# Substitutions in a nanobody against Clostridial hydrophobic W

The target was Clostridial hydrophobic W from Streptomyces, possibly a single domain of the protein.

Target sequence: MAEAATEEVKVCYRAHVAGKGWMEWNCNGQFAGTVGENRAIEAMDIQVWGRGYFCADAHIRNVGWQAPYGDCVASGQVKRVGTVGQALPMEAVRITLSYGSLEGIGHVQDIGWIGPFRGDHITVGTTGQGKNLELVTLKVIG

Starting nanobody, numbered sequentially: QVQLQESGGGLVQPGGSLRLSCAASGTISSLAAMGWYRQAPGKERELVASISGRGLTHYAESVEGRFTISRDNVKNTLYLQMNSLKPEDTAMYYCRDIWTDSWGQGTQVTVSS

Predicted starting complex, target first:
């Protein structure tokens, strides 16, 4: 008998980093971005599987939240946040799962490591401080 | 700020139907993801269904095929149509605006003969 298909649960992401462009894809707690190089993340691509639709948004230097109430995509689709080719740093990223729980950790200019942040809606980074988000990890924990 | 008010709960026999409503007021976007959650006595609050601003939906396995979430972005109202109700659906049902983490006060659904 054929077994029912089981959707894999994971989160993958990649960062567009100032002076480097798009770096490689990383998944499930792996590091996206840099530490100790004073290089902002400018954009991210994010994919989540196995937790229904998901939503994402970025807080951008001198712009604020790109989509304050978010834009959401189906499981497995790529959601891009931030900007490419405009030299605008991201300050924070926020992600919503339709169900389940994420854990995120960040590295922020002049602050260092922040987090972990946990829940079905998390924000990694800071706002209103003019401080670059330099590195993000994300993983599905529930 | 978003204010949420649920209504439509009540006592119903197994196999019956109810339609819950959640009126949203204040600053709300038609793009906001919203959801229905429930909590039975002694249990943790659990997701029932959620819907994005563009109509992407997700349902808990326990209600899929029986419940339908919908929204009217003109009226800023979230709905939950509950069909084929079972005693295990008995709970306080809450409306939530996910992005602002705003919750309503809840409406009780009791499924009993």
């Amino acid at each position: 008998m054929a077994e029912a298909a089981t959707e894999e649960v994971k989160v993958c992401y990649r960062a567009h980093v100032a002076g480097k462009g798009w770096m490689e894809w990383n998944c499930n707690g792996q590091f996206a971005g840099t530490v100790g190089e004073n290089r902002a993340i400018e954009a991210m691509d994010i994919q989540v599987w196995g937790r229904g639709y998901f939503c994402a948004d970025a807080h951008i230097r001198n712009v604020g939240w790109q989509a304050p109430y978010g834009d959401c995509v189906a499981s497995g689709q790529v959601k891009r946040v931030g900007t490419v080719g405009q030299a605008l740093p991201m300050e924070a990223v926020r992600i919503t799962l339709s169900y389940g729980s994420l854990e995120g950790i960040g590295h922020v200019q002049d602050i260092g490591w922040i987090g972990p942040f946990r829940g079905d809606h998390i924000t990694v980074g800071t706002t209103g401080q003019g401080k670059n988000l330099e590195l993000v990890t994300l993983k599905v924990i529930g | 700020q978003v204010q949420l008010q649920e209504s439509g709960g009540g006592l119903v026999q197994p196999g019956g139907s109810l339609r819950l409503s959640c009126a949203a007021s204040g600053t709300i976007s038609s793009l906001a993801a919203m959801g229905w959650y429930r909590q039975a006595p002694g249990k943790e609050r659990e997701l029932v269904a959620s819907i994005s601003g563009r109509g992407l939906t997700h349902y808990a396995e326990s209600v899929e095929g029986r419940f339908t979430i919908s929204r009217d972005n003109v009226k800023n109202t979230l709905y939950l149509q509950m069909n084929s109700l079972k005693p295990e659906d008995t709970a306080m049902y809450y409306c939530r605006d996910i992005w602002t983490d705003s919750w309503g006060q809840g409406t009780q659904v009791t499924v009993s003969s």

All structures and binding effects here are model predictions, and experiments might show otherwise.

## Candidate 1: I51W

I51W, in CDR2, was predicted to bind worse than the starting design. I51 had hydrogen-bonded to target Y53 through its backbone, and the variant could not be placed reliably on the target. Tryptophan retains the same backbone groups, so its bulk may have disturbed the local structure.

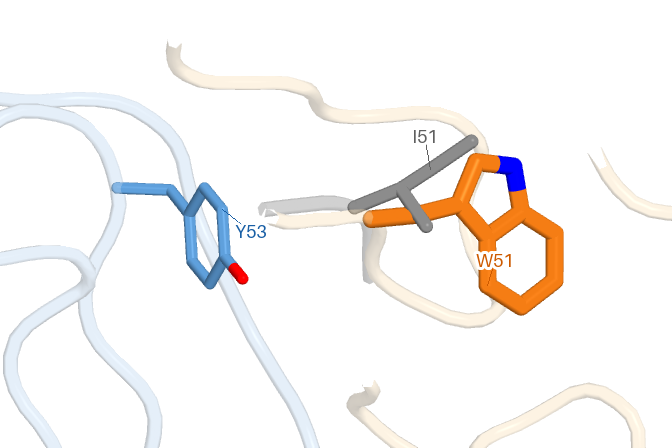
I51W is shown near target Y53, with the old side chain gray, the new one orange and target residues blue. Here and below, any dashes link polar atoms that lie close in one sampled model; the text follows the consensus of the predictions, so the two can differ.

## Candidate 2: S29I and S52I

Together, S29I and S52I were expected to reduce affinity. In CDR1, S29 had rested against target Y69, while S52 in CDR2 lay against target Y53 and C72. No dependable binding geometry emerged. A branched side chain may have crowded position 52, although the two effects could not be separated.

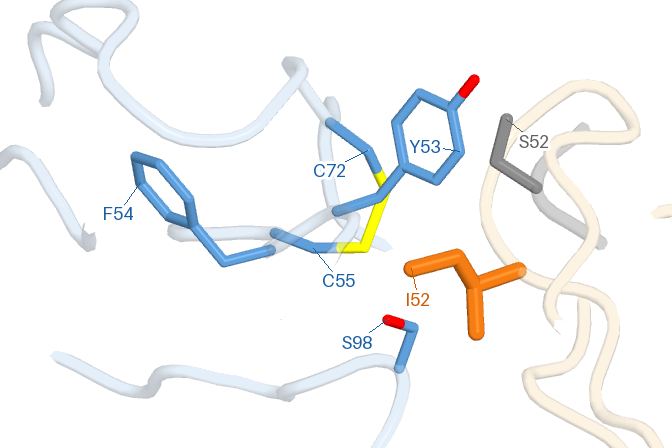
S52I is shown with target Y53, F54, C55, C72 and S98.

## Candidate 3: S29D, L56F and R96T

The combination of S29D, L56F and R96T was predicted to bind far worse, and its placement was uncertain. Besides altering the residue beside target Y69, it replaced the CDR2 leucine that contacted target Y53, C72 and V73, and removed the CDR3 arginine that formed a salt bridge with target D120. Threonine cannot supply that charge, which may explain part of the decline.

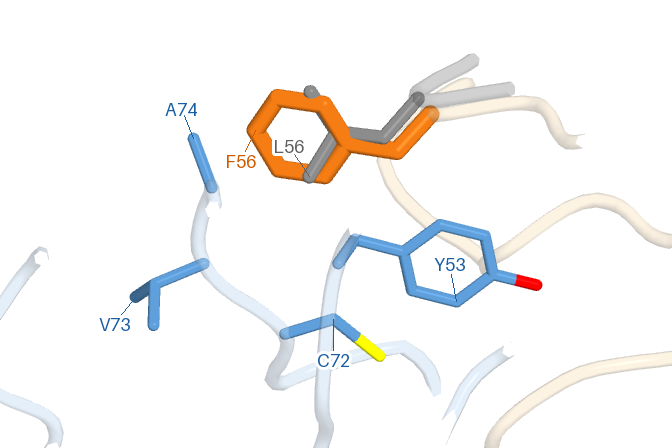
L56F is shown with target Y53, C72, V73 and A74.

## Candidate 4: S29Y

S29Y was expected to leave affinity about unchanged. The serine had touched target Y69, whereas the tyrosine made no persistent contact, suggesting that this interaction contributed little. The starting design remained the incumbent.

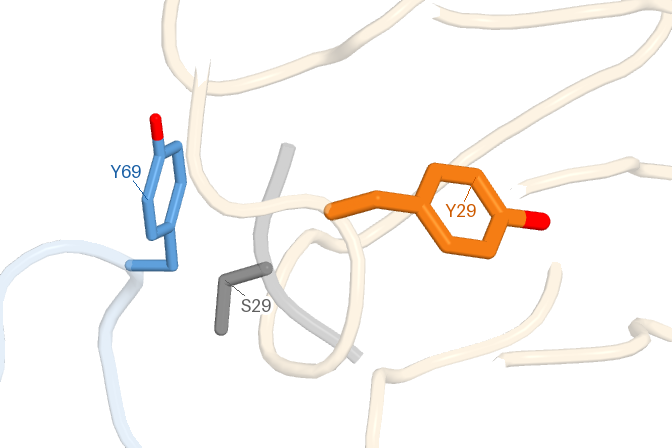
S29Y is shown beside target Y69.

## Candidate 5: S50G, S52Y and I98V

S50G, S52Y and I98V were jointly expected to hurt binding severely. Glycine removed the hydroxyl from S50, a hydrogen-bond partner of target Y53. Tyrosine placed a large ring where S52 had met target Y53 and C72, and valine shortened the CDR3 side chain lying on target T96. The complex was too uncertain to show which change mattered.

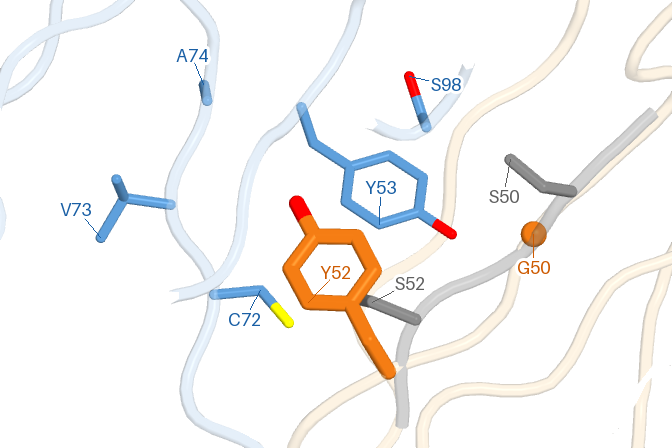
S52Y and S50G are shown with target Y53, C72, V73, A74 and S98.

## Candidate 6: L31W, S50W and I51Y

With L31W, S50W and I51Y, the nanobody was predicted to bind far worse. L31 in CDR1 had only grazed target Y69, but S50 and I51 both hydrogen-bonded to target Y53. The variant had no reliable position on the target, possibly because adjacent aromatic residues overfilled this part of CDR2.

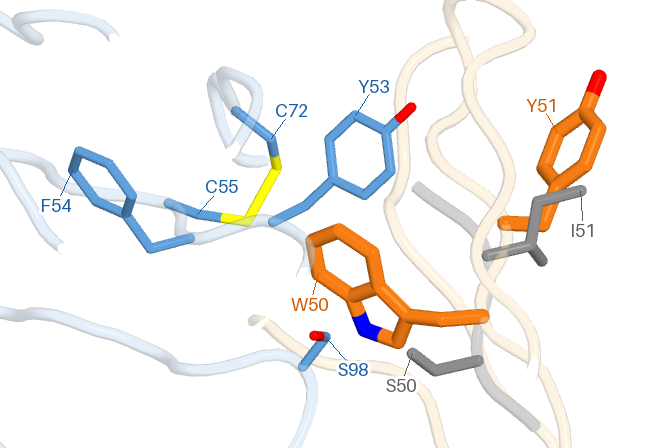
S50W and I51Y are shown with target Y53, F54, C55, C72 and S98.

## Candidate 7: S29R

S29R was predicted to bind about as well as the incumbent and was not retained. Arginine lay against target Y69, as serine had. Together with S29Y, this suggested that position 29 tolerated larger side chains without benefiting from them.

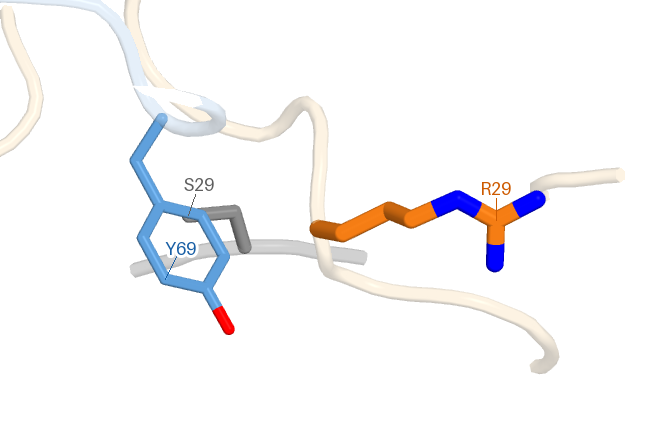
S29R is shown beside target Y69, with the old binder superposed on the new pose.

## Candidate 8: R54N

R54N, in CDR2, was expected to enhance affinity and became the incumbent. The arginine's salt bridge with target D71 gave way to a hydrogen bond from asparagine to the backbone of target C72. Elsewhere, binder W99 lost its contact with target Y69. A short amide may have suited this target loop better than a long, flexible charged side chain, since exposed salt bridges compete with water and often contribute little.

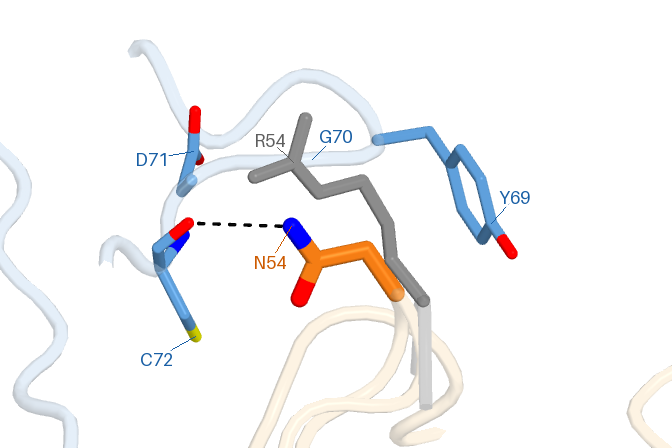
R54N is shown with target Y69, G70, D71 and C72.

## Candidate 9: Y59M, I98P and W99S

Added to that incumbent, Y59M, I98P and W99S were expected to help, and all three were carried forward. Position 59 in CDR2 had no persistent target contact before or after. In CDR3, P98 only brushed target T96, D120 and H121, as I98 had by then. W99 had lain against target R94 and H121 and hydrogen-bonded to target T96, whereas S99 kept only the H121 contact. Binder H58 also lost contact with target S98.

These contacts did not explain the gain. Proline may have stiffened the loop, but no substitution was tested alone.

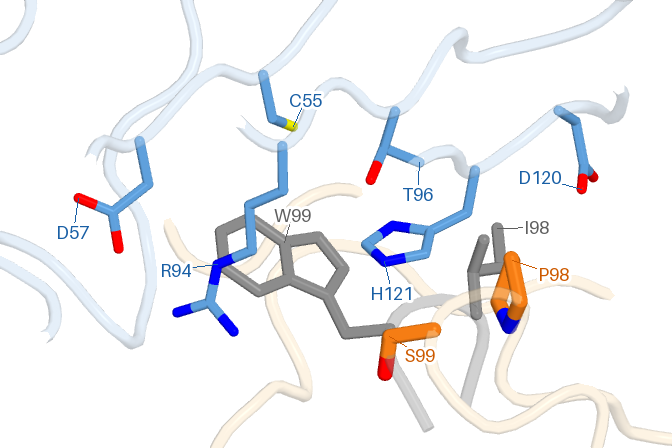
W99S and I98P are shown with target C55, D57, R94, T96, D120 and H121.

## Candidate 10: L31F and R96N

L31F with R96N was predicted to bind far worse than the new incumbent. L31 had made only glancing contact with target P68, while F31 spread across target C55, A56, D57, G70, R94, I95, T96 and H121. Binder S30 also gained contact with target Y69. N96, however, lost the salt bridge to target D120 and found no stable partner. The broader packing may have failed to offset that loss, or the phenylalanine may itself have been unfavorable.

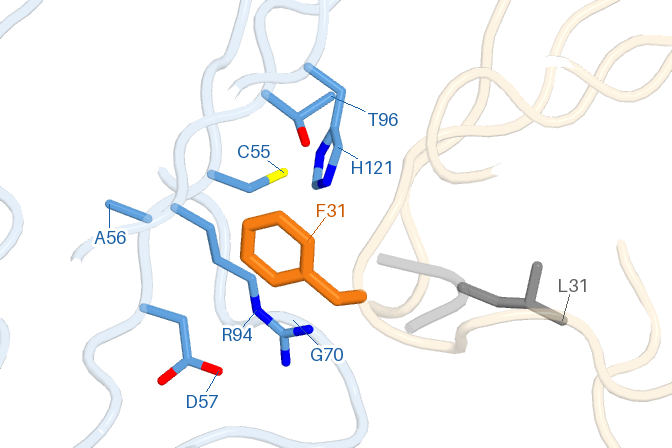
L31F is shown with target C55, A56, D57, G70, R94, T96 and H121.

## Candidate 11: A33L and H58V

The candidate carrying A33L and H58V was predicted to bind better and replaced the incumbent. In CDR1, A33 had touched only target Y53, whereas L33 also reached target C55 and T96. In CDR2, V58 kept the histidine's contact with target Y99 and added target Y53 and S98. Binder P98 settled against target T96, although binder S50 lost a hydrogen bond to the backbone of target S98.

Both new aliphatic side chains thus met the same tyrosine, target Y53. Better nonpolar packing around it was a plausible source of the gain, though neither substitution could be credited alone.

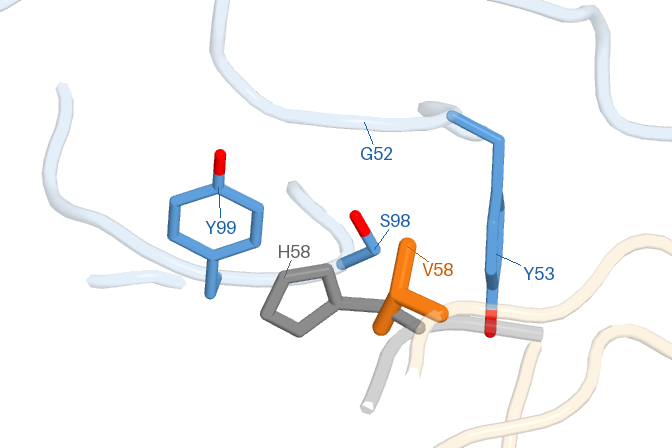
H58V is shown with target G52, Y53, S98 and Y99.

## Candidate 12: L56N and R96L

A large reduction in affinity was expected from L56N and R96L, and the variant could not be positioned with confidence. Asparagine put a polar group where leucine had covered target Y53, C72 and V73, while leucine at 96 could not form the salt bridge with target D120. Either loss could have been responsible.

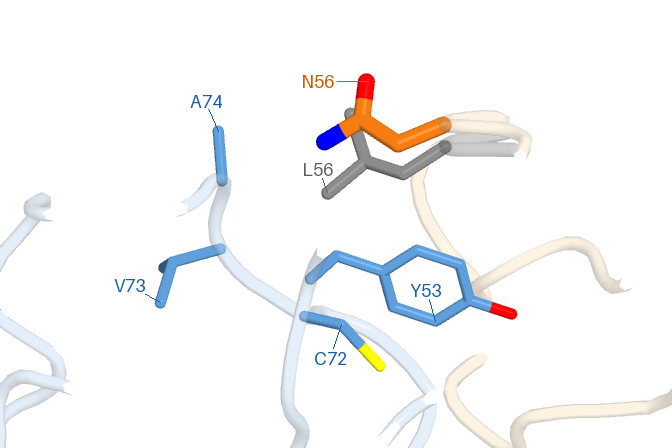
L56N is shown with target Y53, C72, V73 and A74, with the variant superposed on the earlier design's pose.

## Candidate 13: L31I, N54A and S99F

L31I, N54A and S99F together were expected to hurt binding greatly. I31 rested on target Y69, which L31 had only skimmed. F99 lay against target R94, T96 and H121, replacing the backbone hydrogen bond that S99 made to H121 in the incumbent.

N54 had contacted target D71 and C72 and hydrogen-bonded to the backbones of target G70 and C72, but A54 made no lasting contact. Binder G53 also lost its backbone hydrogen bond with target G70. The loss of these polar interactions probably outweighed the added nonpolar contact.

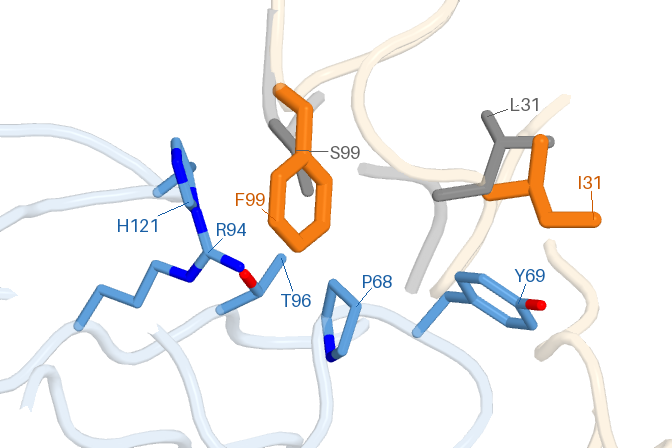
S99F and L31I are shown with target P68, Y69, R94, T96 and H121.

## Candidate 14: V58A

V58A was expected to reduce affinity. Valine had contacted target Y53, S98 and Y99, but alanine reached only Y53. This single substitution suggested that position 58 needed enough bulk to span the two target tyrosines.

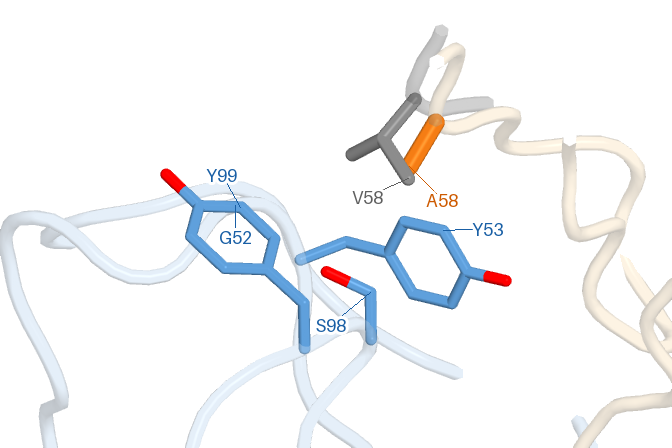
V58A is shown with target G52, Y53, S98 and Y99.

## Candidate 15: G53K

The G53K variant was predicted to bind worse. This CDR2 glycine had formed a main-chain hydrogen bond with target G70, whereas lysine made no sustained contact. Neighboring binder N54 lost both its own main-chain bond to G70 and its packing against target C72. A side chain at 53 may have prevented the two backbones from approaching closely.

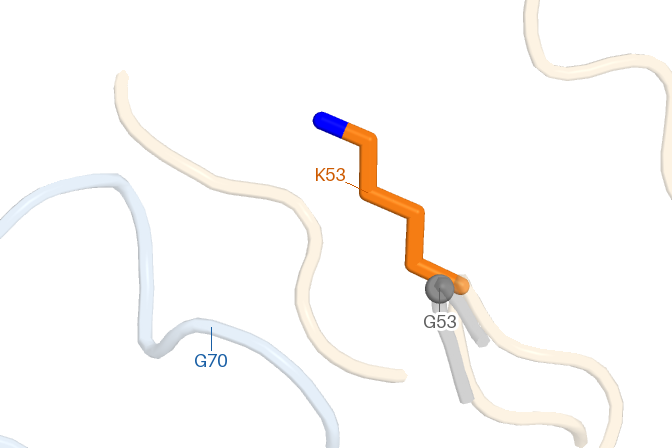
G53K is shown beside target G70.

## Candidate 16: S30M and G53D

S30M combined with G53D was expected to hurt binding. In CDR1, a marginal contact with target Y69 was exchanged for an equally faint one with target P68. D53 lay against target Y69 and G70 but lacked the glycine's backbone hydrogen bond. Binder N54 again lost its bond to G70, along with its packing on target D71 and C72. Similar disruption from opposite charges at 53 pointed to size or backbone geometry as the likely cause.

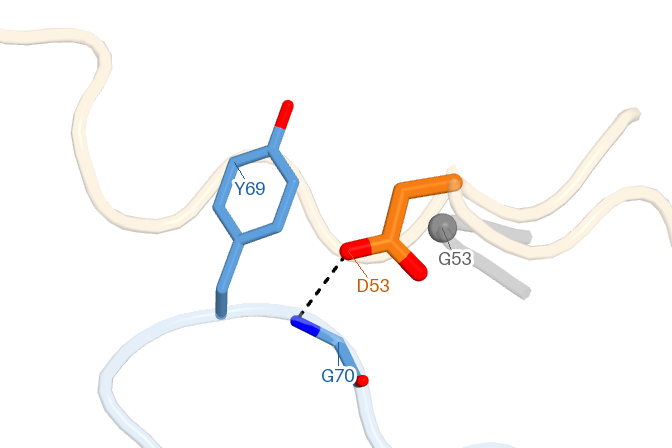
G53D is shown with target Y69 and G70.

## Final design

Candidate 11 was the best design overall, carrying A33L, R54N, H58V, Y59M, I98P and W99S. It was predicted to bind far better than the starting nanobody, and its interface was modelled with confidence.

Final sequence: QVQLQESGGGLVQPGGSLRLSCAASGTISSLALMGWYRQAPGKERELVASISGNGLTVMAESVEGRFTISRDNVKNTLYLQMNSLKPEDTAMYYCRDPSTDSWGQGTQVTVSS

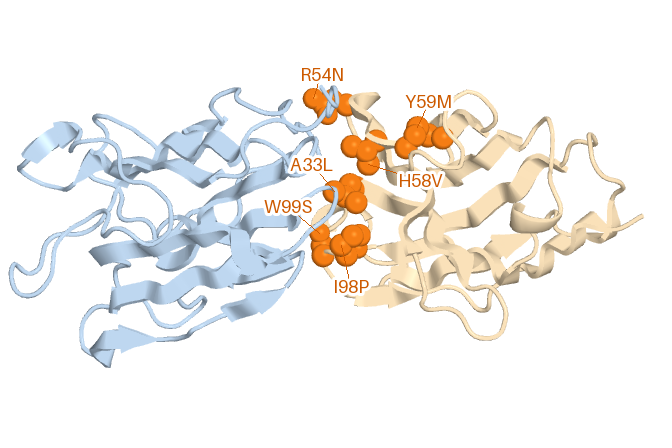
The final complex is shown with the target pale blue, the binder pale orange and the side chains that differ from the start as orange spheres.

## What the predictions favored

The interface centered on target Y53. The predictions favored medium-sized aliphatic residues around it at binder positions 33, 56 and 58, with small serines at 50 and 52 and hydrogen bonds from binder residues 50 to 52. Binder A32 and framework L47 extended the packing to target C55 and Y69 and to target Y99, respectively.

Against the target loop from G70 to C72, the preferred arrangement was glycine at binder position 53 and asparagine at 54, pairing with the target backbone. In CDR3, the favored design combined R96 opposite target D120, P98 against target T96 and S99 bonded through its backbone to target H121. Every candidate lacking R96 was predicted to bind far worse, although each carried other substitutions too.

The predictions argued against bulkier residues at binder positions 50 to 52, charged side chains at 53 and alanine at 58. Replacing L31 or L56 was also disfavored, but only tested in combinations, while position 29 offered no gain. Added nonpolar contact did not rescue candidates that gave up the salt bridge to target D120 or the hydrogen bonds to the target backbone at G70 and C72.